Student: The target is a DUF6455 domain-containing protein from Yoonia sediminilitoris: MKPMGEPRKHYWQVLKMANATGTPLQAAFEDGDLGSADFADLITKCQRCPQPEKCSVILDRVRKLPDTPDFCPNRETYARLRRQA

The starting antibody Fv, numbered sequentially along each chain, is: VH: EVQLQESGPSLVKPSQTLSLTCSVTGDSVSRADWSWIRKFPGNKLEYMGYIDYLGDADYHPSLKSRISITRDTSKNQYYLQLNSVTTEDTATYYCASYSGSVWGAGTTVTVSS VL: DIVLTQSPATLSVTPGDSVSLSCRASQSVDKNLHWYQQKSHESPRLLIKYVSYLMSGIPSRFSGSGSGTDFTLSINSVETEDFGMYFCQQDKSDPWTFGGGTKLEIK

Modelled complex:
């Protein structure tokens, strides 16, 4: 069983995935569509990612993704935020 | 480990086409996005464009009319073609991963009569 | 295009000094601001992504701060290996742009 990743690393992974998928995290936070507790949940869920190394490889390789990878625990949240923008 | 190496001519005459090759080892050219960046005399860096993992390229607007970035997955290479060069295209040309984490050694191209 | 203005153009220091290099954007780039080092006769080296995320293998004496339009790269206790050019780069808007660079040189 894989241990949870470090919070600081997963903070950056959340930002990188949002950027790659066109998910407007900054705007959502400023507009109130994403609260502080919701942002903390993104990080906590990313720490429990079943494929953290695959995620890192993808995000280092490509600038844009057509959608959030199926394995990402934040996939539905990113999709919701894109729709609300 | 991923490694990138530029190759091509060091001297090109004005109005000709500059053609450069980036050879990729340690990763497949079809599994990532790859870019071309150049550094002018005077230390100015310019992002020229990239080719994505699907084979589609995107270019700096100022170069769009005369640049082409392509790839050959069987050779694990991607290419820069810059048409109608002038002396202002004299620069060191780099291939790099899109993220900027890996760069080639660079190749200096002089455009002169 | 987003213009990144780096200052000073040249910074002359003695090893052991602490320094700060400035990068200012002509419009907000949020946190999409990255830092590169380029030593003489070498390719650029990515130091920091997203303002403050230090890349693997980069010494902890390097740090970054800022957001929006004003950004700083700090080097605590400069070492002889740190001399060279430093560039900021933004990827918030196309085309991606680099700053004009700051040369860090020995006094």
């Amino acid at each position: 069983m894989k241990p949870m990743g470090e919070p600081r690393k997963h903070y950056w992974q959340v930002l990188k995935m949002a950027n790659a998928t066109g998910t407007p995290l900054q705007a959502a936070f400023e507009d109130g569509d994403l609260g502080s507790a919701d942002f903390a949940d993104l990080i906590t869920k990313c720490q429990r990612c079943p494929q953290p190394e695959k995620c890192s490889v993808i995000l280092d390789r490509v600038r844009k993704l057509p959608d959030t990878p199926d394995f990402c625990p934040n996939r539905e949240t990113y999709a919701r935020l894109r729709r609300q923008a | 480990e991923v490694q990138l190496q530029e190759s091509g001519p060091s001297l090109v005459k004005p109005s000709q086409t500059l053609s450069l090759t980036c050879s990729v080892t340690g990763d497949s050219v079809s599994r990532a996005d790859w870019s071309w960046i150049r550094k002018f005399p005077g230390n100015k860096l310019e992002y020229m464009g990239y080719i994505d993992y699907l084979g589609d390229a995107d270019y700096h607007p100022s170069l769009k009319s005369r640049i082409s970035i392509t790839r050959d997955t069987s050779k694990n290479q991607y290419y820069l073609q810059l048409n109608s060069v002038t002396t202002e295209d004299t620069a060191t040309y780099y291939c790099a991963s899109y993220s900027g984490s890996v760069w080639g050694a660079g190749t200096t191209v002089t455009v002169s009569s | 295009d987003i213009v990144l203005t780096q200052s000073p153009a040249t910074l002359s220091v003695t090893p052991g000094d602490s320094v700060s290099l400035s990068c200012r954007a002509s419009q907000s780039v949020d946190k999409n601001l990255h830092w590169y080092q380029q030593k003489s006769h070498e390719s650029p080296r990515l130091l920091i992504k997203y303002v403050s995320y230090l890349m693997s293998g980069i010494p902890s004496r390097f740090s970054g701060s800022g957001s929006g339009t004003d950004f700083t790269l700090s080097i605590n206790s400069v070492e002889t290996e740190d001399f060279g050019m430093y560039f900021c780069q933004q990827d918030k808007s196309d085309p991606w742009t680099f700053g004009g660079g700051t040369k860090l040189e020995i006094k």

Tutor: All the structures and changes in binding here are computed predictions, unconfirmed by measurement.

Student: The first round pairs heavy D33N with light N32R. Heavy Asp33 hydrogen-bonds to the backbone of target Arg61 and Arg63 and rests against Val62, while light Asn32 hydrogen-bonds to target Asn19. What happens?

Tutor: The variant is predicted to bind worse, and its position on the target is uncertain. Losing a negative charge and adding a positive one may suit this arginine-bearing site poorly, but the two effects can't be separated. We keep the starting design.

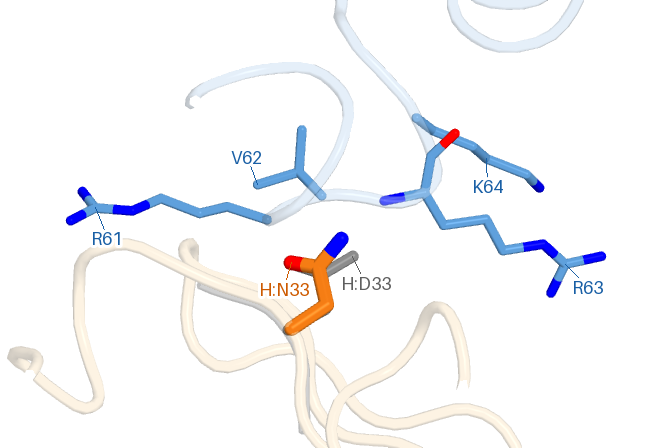
Heavy D33N, laid onto the earlier pose, near target Arg61 to Lys64, with the old side chain gray, the new one orange and target residues blue. In every panel, a dashed line is a polar contact in that particular model; the text counts only contacts that most of the models share.

Student: What about heavy Y98F with heavy S99N, in CDR-H3? Tyr98 lies along target Asp60 to Arg63 and hydrogen-bonds to the backbone of Leu59 and Val62. Ser99 hydrogen-bonds to target Asp60.

Tutor: The modelled interface improves, making this the best design so far. Phe98 keeps the packing without those hydrogen bonds, and Asn99 bonds to the backbone of Asp60. The tyrosine hydroxyl seems dispensable, though either replacement could account for the gain.

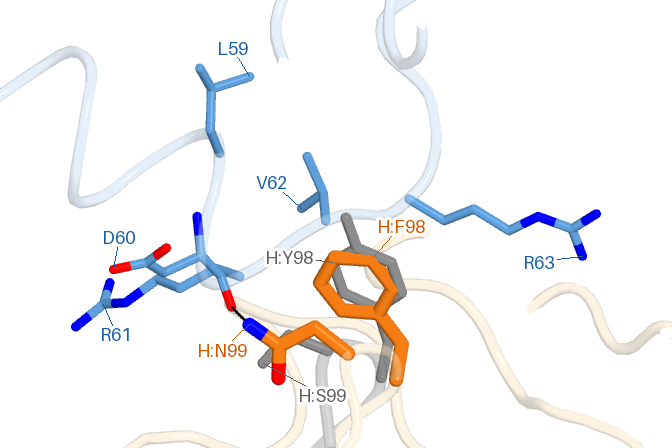
Heavy Y98F and S99N beside target Leu59 to Arg63.

Student: Next come heavy N99Q and light S52P. Asn99 has that bond to target Asp60, and light Ser52 only grazes target Trp12.

Tutor: Predicted binding is far worse, with no reliable placement. Glutamine may be too long for the backbone bond, or proline may distort CDR-L2. Neither is kept.

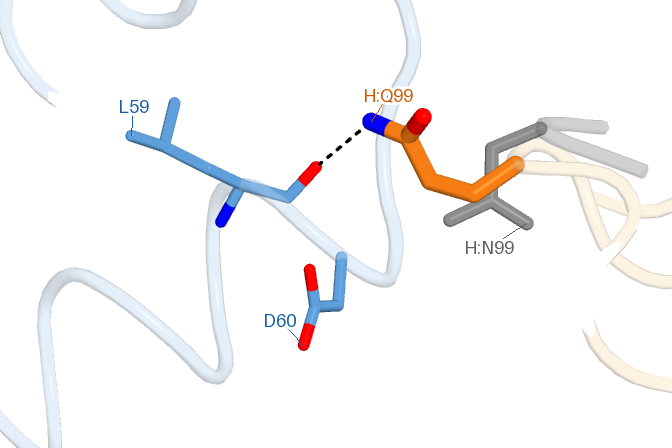
Heavy N99Q near target Leu59 and Asp60.

Student: And heavy F98L alone, replacing the ring that lies along target Asp60 to Arg63?

Tutor: The modelled interface deteriorates, and no clear binding arrangement emerges. Leucine is still hydrophobic, so I infer that a broad, flat ring matters for covering this stretch. Phe98 stays.

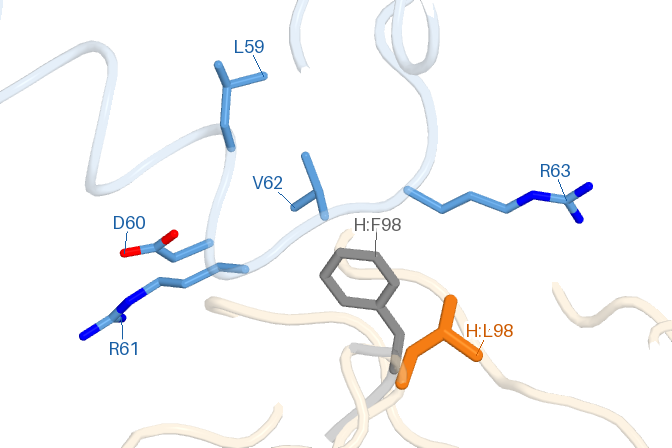
Heavy F98L against target Leu59 to Arg63.

Student: How do light N32V and D94Y fare? Asn32 bonds to target Asn19, and Asp94 in CDR-L3 forms a salt bridge with target Arg63.

Tutor: Together they are predicted to bind far worse, and are dropped. The docking is too uncertain to give contacts, but valine's side chain cannot hydrogen-bond and tyrosine lacks the charge for a salt bridge. Either loss could matter.

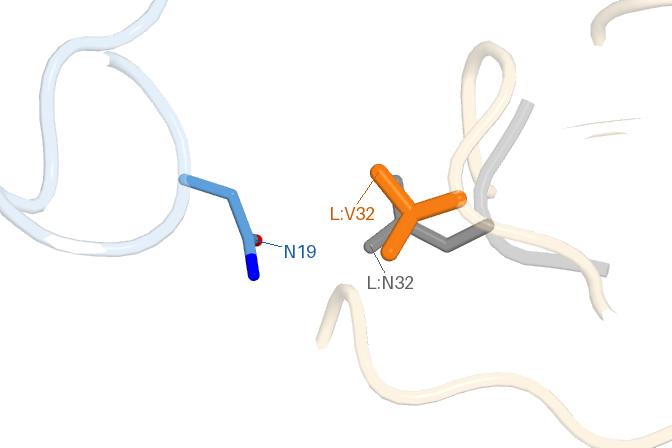
Light N32V beside target Asn19.

Student: Heavy Asp27 in CDR-H1 forms a salt bridge with target Arg61. What does D27Y do?

Tutor: The modelled interface deteriorates sharply, leaving no trustworthy pose. A bulky neutral ring probably cannot stand in for the carboxylate opposite Arg61, so Asp27 remains.

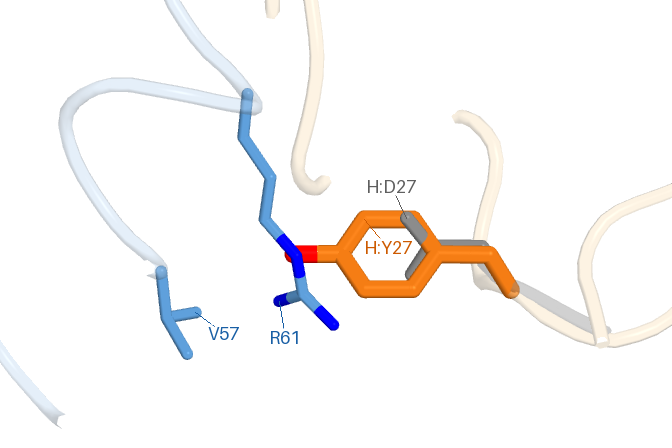
Heavy D27Y, laid onto the earlier pose, with target Val57 and Arg61.

Student: Now take heavy D33A with heavy Y50T. Asp33 runs alongside target Arg61 to Arg63, and Tyr50 in CDR-H2 leans on Arg63.

Tutor: This pair is predicted to bind worse and is set aside. Its placement is unresolved. Both side chains shrink, plausibly leaving Arg63 less supported, but I can't apportion the loss.

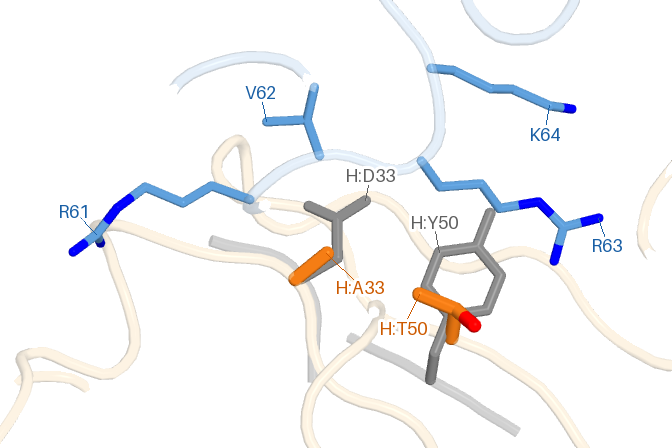
Heavy D33A and Y50T near target Arg61 to Lys64.

Student: What if light N32S alone changes the CDR-L1 residue bonded to target Asn19?

Tutor: Predicted binding is worse. Ser32 makes no consistent contact with the target, so it is probably too short to reach Asn19, polar though it is. We retain Asn32.

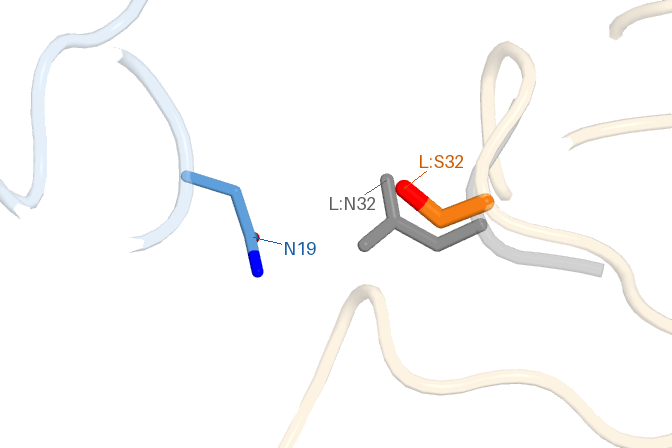
Light N32S near target Asn19.

Student: Light Tyr50, in CDR-L2, sits against Trp12 and Lys16 on a target helix. What comes of Y50R?

Tutor: A large deterioration in the modelled interface, with no dependable arrangement of the complex. Arginine gives up the aromatic ring and would bring positive charge near Lys16, both plausible costs. It is discarded.

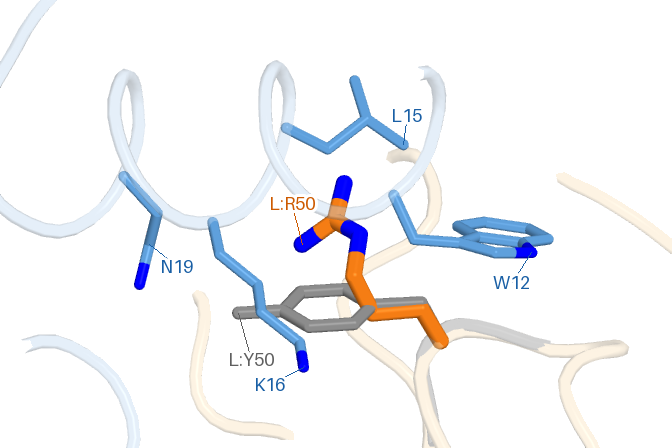
Light Y50R, laid onto the earlier pose, by target Trp12, Leu15, Lys16 and Asn19.

Student: And light Y50T, at the same contact with target Trp12 and Lys16?

Tutor: It too is predicted to bind far worse, again without a settled position. Threonine adds no charge, which points to the missing ring as the shared problem. Light Tyr50 stays.

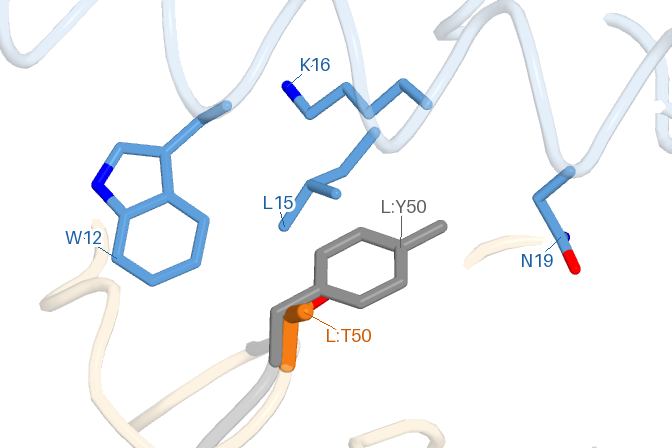
Light Y50T, laid onto the earlier pose, by target Trp12, Leu15, Lys16 and Asn19.

Student: On the heavy chain, Tyr50 leans on target Arg63. How does heavy Y50W do?

Tutor: The modelled interface improves, and this becomes the best design so far. Trp50 still lies against Arg63, which now also touches heavy Asp33 and forms a salt bridge with heavy Asp58. Heavy Arg31 gains a backbone hydrogen bond to target Arg61. The wider ring probably gives the arginine a better platform, positioning it among the acidic groups.

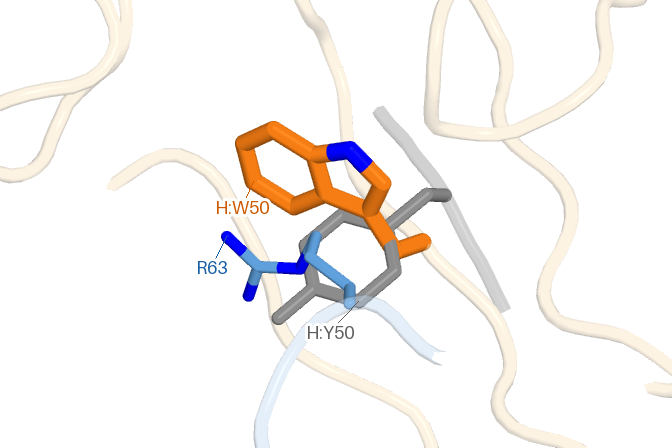
Heavy Y50W next to target Arg63.

Student: Then come heavy D27S and W50I, changing the partner of target Arg61 and the ring against target Arg63.

Tutor: That combination is predicted to bind worse, so both revert. Ile50 still touches Arg63, but Ser27 has no lasting contact. The new Arg31 and Asp33 contacts disappear, as does a salt bridge from heavy Asp58 to target Lys64, though light Ser52 now meets target Trp12. Weaker support at either arginine could be responsible.

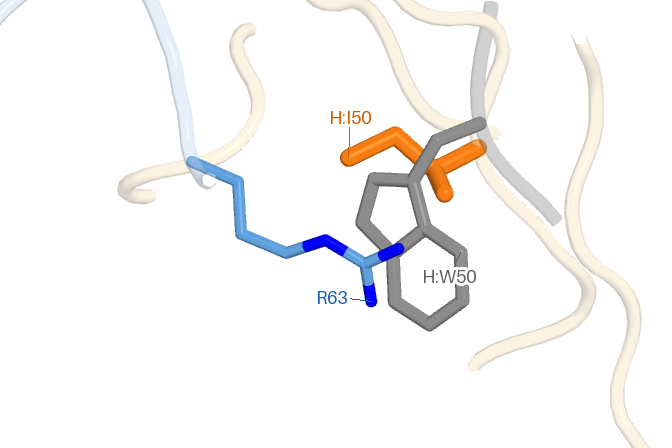
Heavy W50I next to target Arg63.

Student: Back at heavy Phe98, which covers target Asp60 to Arg63, what does F98Q give?

Tutor: The modelled interface deteriorates badly, and the antibody's placement is doubtful. A flexible polar side chain presumably cannot supply the ring's packing surface. It isn't kept.

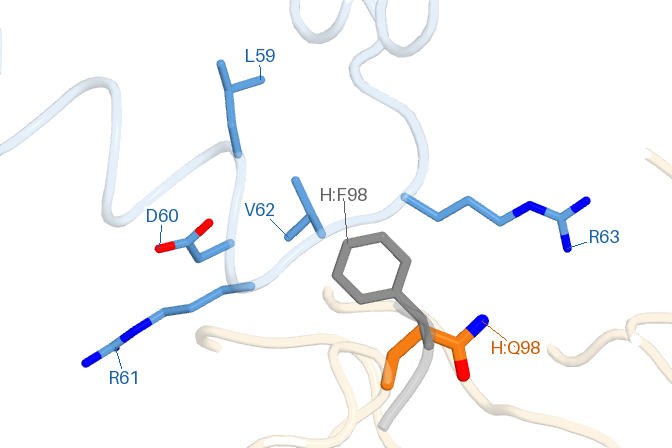
Heavy F98Q against target Leu59 to Arg63.

Student: And heavy F98D, against that same stretch with its two arginines?

Tutor: Predicted binding is again far worse, with no credible pose. Aspartate is small and would sit near target Asp60 as well as the arginines. Leucine, glutamine and aspartate all suggest that this position needs a ring, and Phe98 remains.

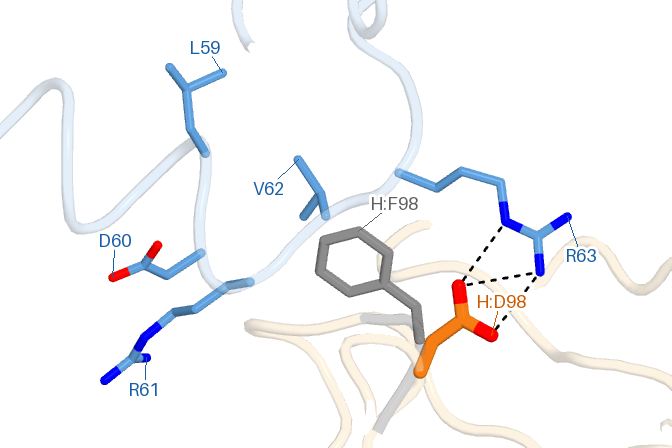
Heavy F98D against target Leu59 to Arg63.

Student: Heavy Ala32 in CDR-H1 touches target Arg61. What about A32L?

Tutor: It is predicted to bind worse. Leu32 still touches Arg61, so the contacts don't explain the drop, though crowding is possible. We keep alanine.

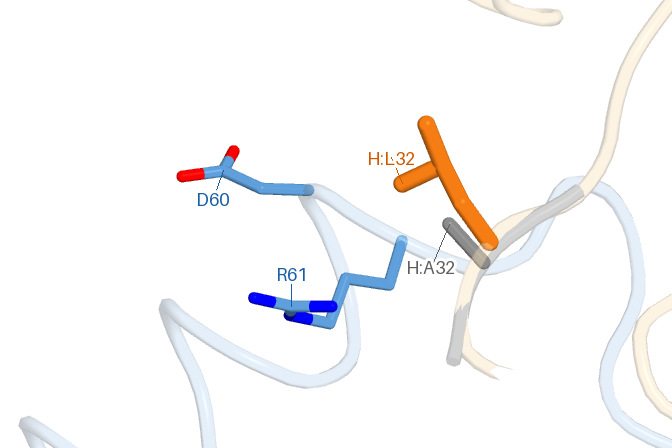
Heavy A32L beside target Asp60 and Arg61.

Student: Light Tyr53 in CDR-L2 rests on target Trp12. How does Y53F compare?

Tutor: Predicted binding is about the same. Phe53 reaches target Arg8 and Tyr11 as well as Trp12, while light Tyr50 loses a hydrogen bond to target Asn19. These changes may offset each other, and the hydroxyl at 53 looks unimportant. The best design so far keeps Tyr53.

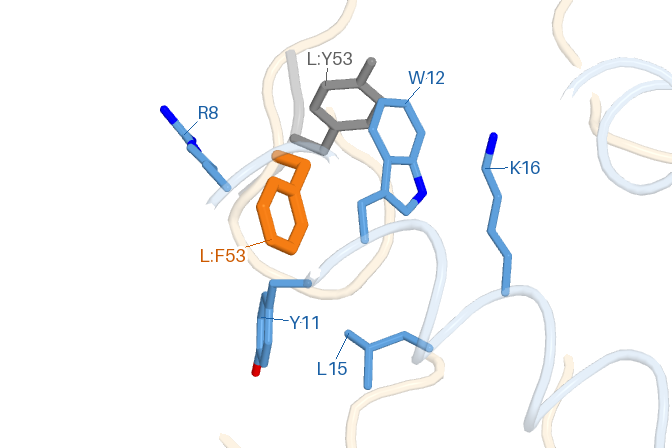
Light Y53F among target Arg8, Tyr11, Trp12, Leu15 and Lys16.

Student: Light Asp91 in CDR-L3 hydrogen-bonds to target Asn19. What follows from D91S?

Tutor: The modelled interface improves greatly, giving a new best design so far. Ser91 bonds to Asn19 through both backbone and side chain, and light Asp30 gains a bond to the backbone of target Ala27. Light Asn32 now packs against Asn19 instead of bonding to it, and heavy Asp58 loses its bridge to target Lys64. A small neutral residue probably lets Asn19 settle closer without the cost of burying a charge.

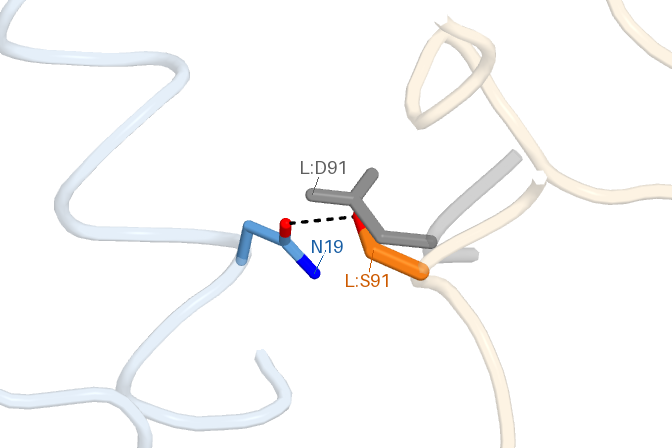
Light D91S beside target Asn19.

Student: Light Tyr50 now lies across target Trp12, Leu15, Lys16 and Asn19, and hydrogen-bonds to Asn19. What does Y50N do?

Tutor: That variant is predicted to bind far worse. Asn50 touches only Trp12, the Asp30 bond and a Ser91 bond vanish, and light Lys49 comes near the like-charged target Lys16. As with arginine and threonine, losing the ring seems to undermine the hold on this helix. Tyr50 stays.

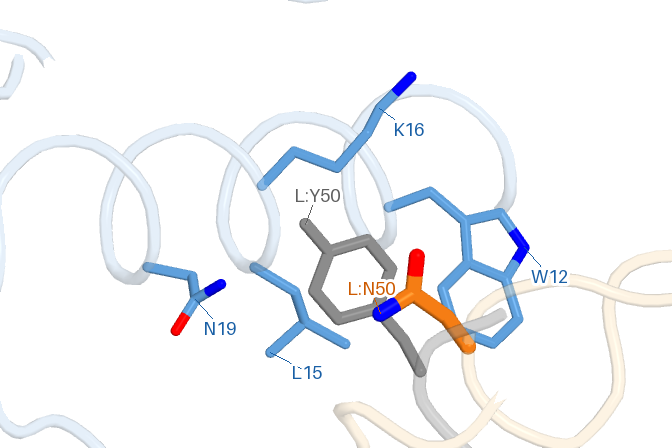
Light Y50N by target Trp12, Leu15, Lys16 and Asn19.

Student: Which design is best overall?

Tutor: The one carrying heavy Y50W, Y98F and S99N with light D91S. It has a confidently modelled interface and is predicted to bind far better than the start: VH: EVQLQESGPSLVKPSQTLSLTCSVTGDSVSRADWSWIRKFPGNKLEYMGWIDYLGDADYHPSLKSRISITRDTSKNQYYLQLNSVTTEDTATYYCASFNGSVWGAGTTVTVSS VL: DIVLTQSPATLSVTPGDSVSLSCRASQSVDKNLHWYQQKSHESPRLLIKYVSYLMSGIPSRFSGSGSGTDFTLSINSVETEDFGMYFCQQSKSDPWTFGGGTKLEIK

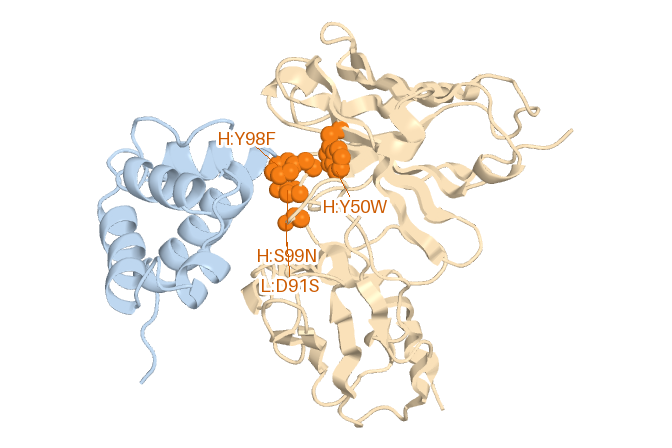
The final complex, with the target pale blue, the binder pale orange and side chains that differ from the start as orange spheres.

Student: So what does this target want from a binder?

Tutor: The predictions favor holding two patches. At target Asp60 to Lys64, they favor aromatic rings surrounded by acids. Heavy Phe98 covers the stretch, heavy Trp50 and light Trp96 flank Arg63, and heavy Asp33 and Asn99 bond to the target's backbone. Heavy Asp27 pairs with Arg61, while heavy Asp58 and light Asp94 pair with Arg63.

On the target helix from Trp12 to Asn19, they favor tyrosine at light 50, either tyrosine or phenylalanine at light 53, and neutral polar partners for Asn19: serine at light 91 and asparagine at light 32.

They disfavor giving up the ring at heavy 98 or light 50, enlarging heavy Ala32 to leucine, or shortening light Asn32 to serine. Removing the acids around the target's arginines also looks unfavorable, though only heavy D27Y tests that on its own.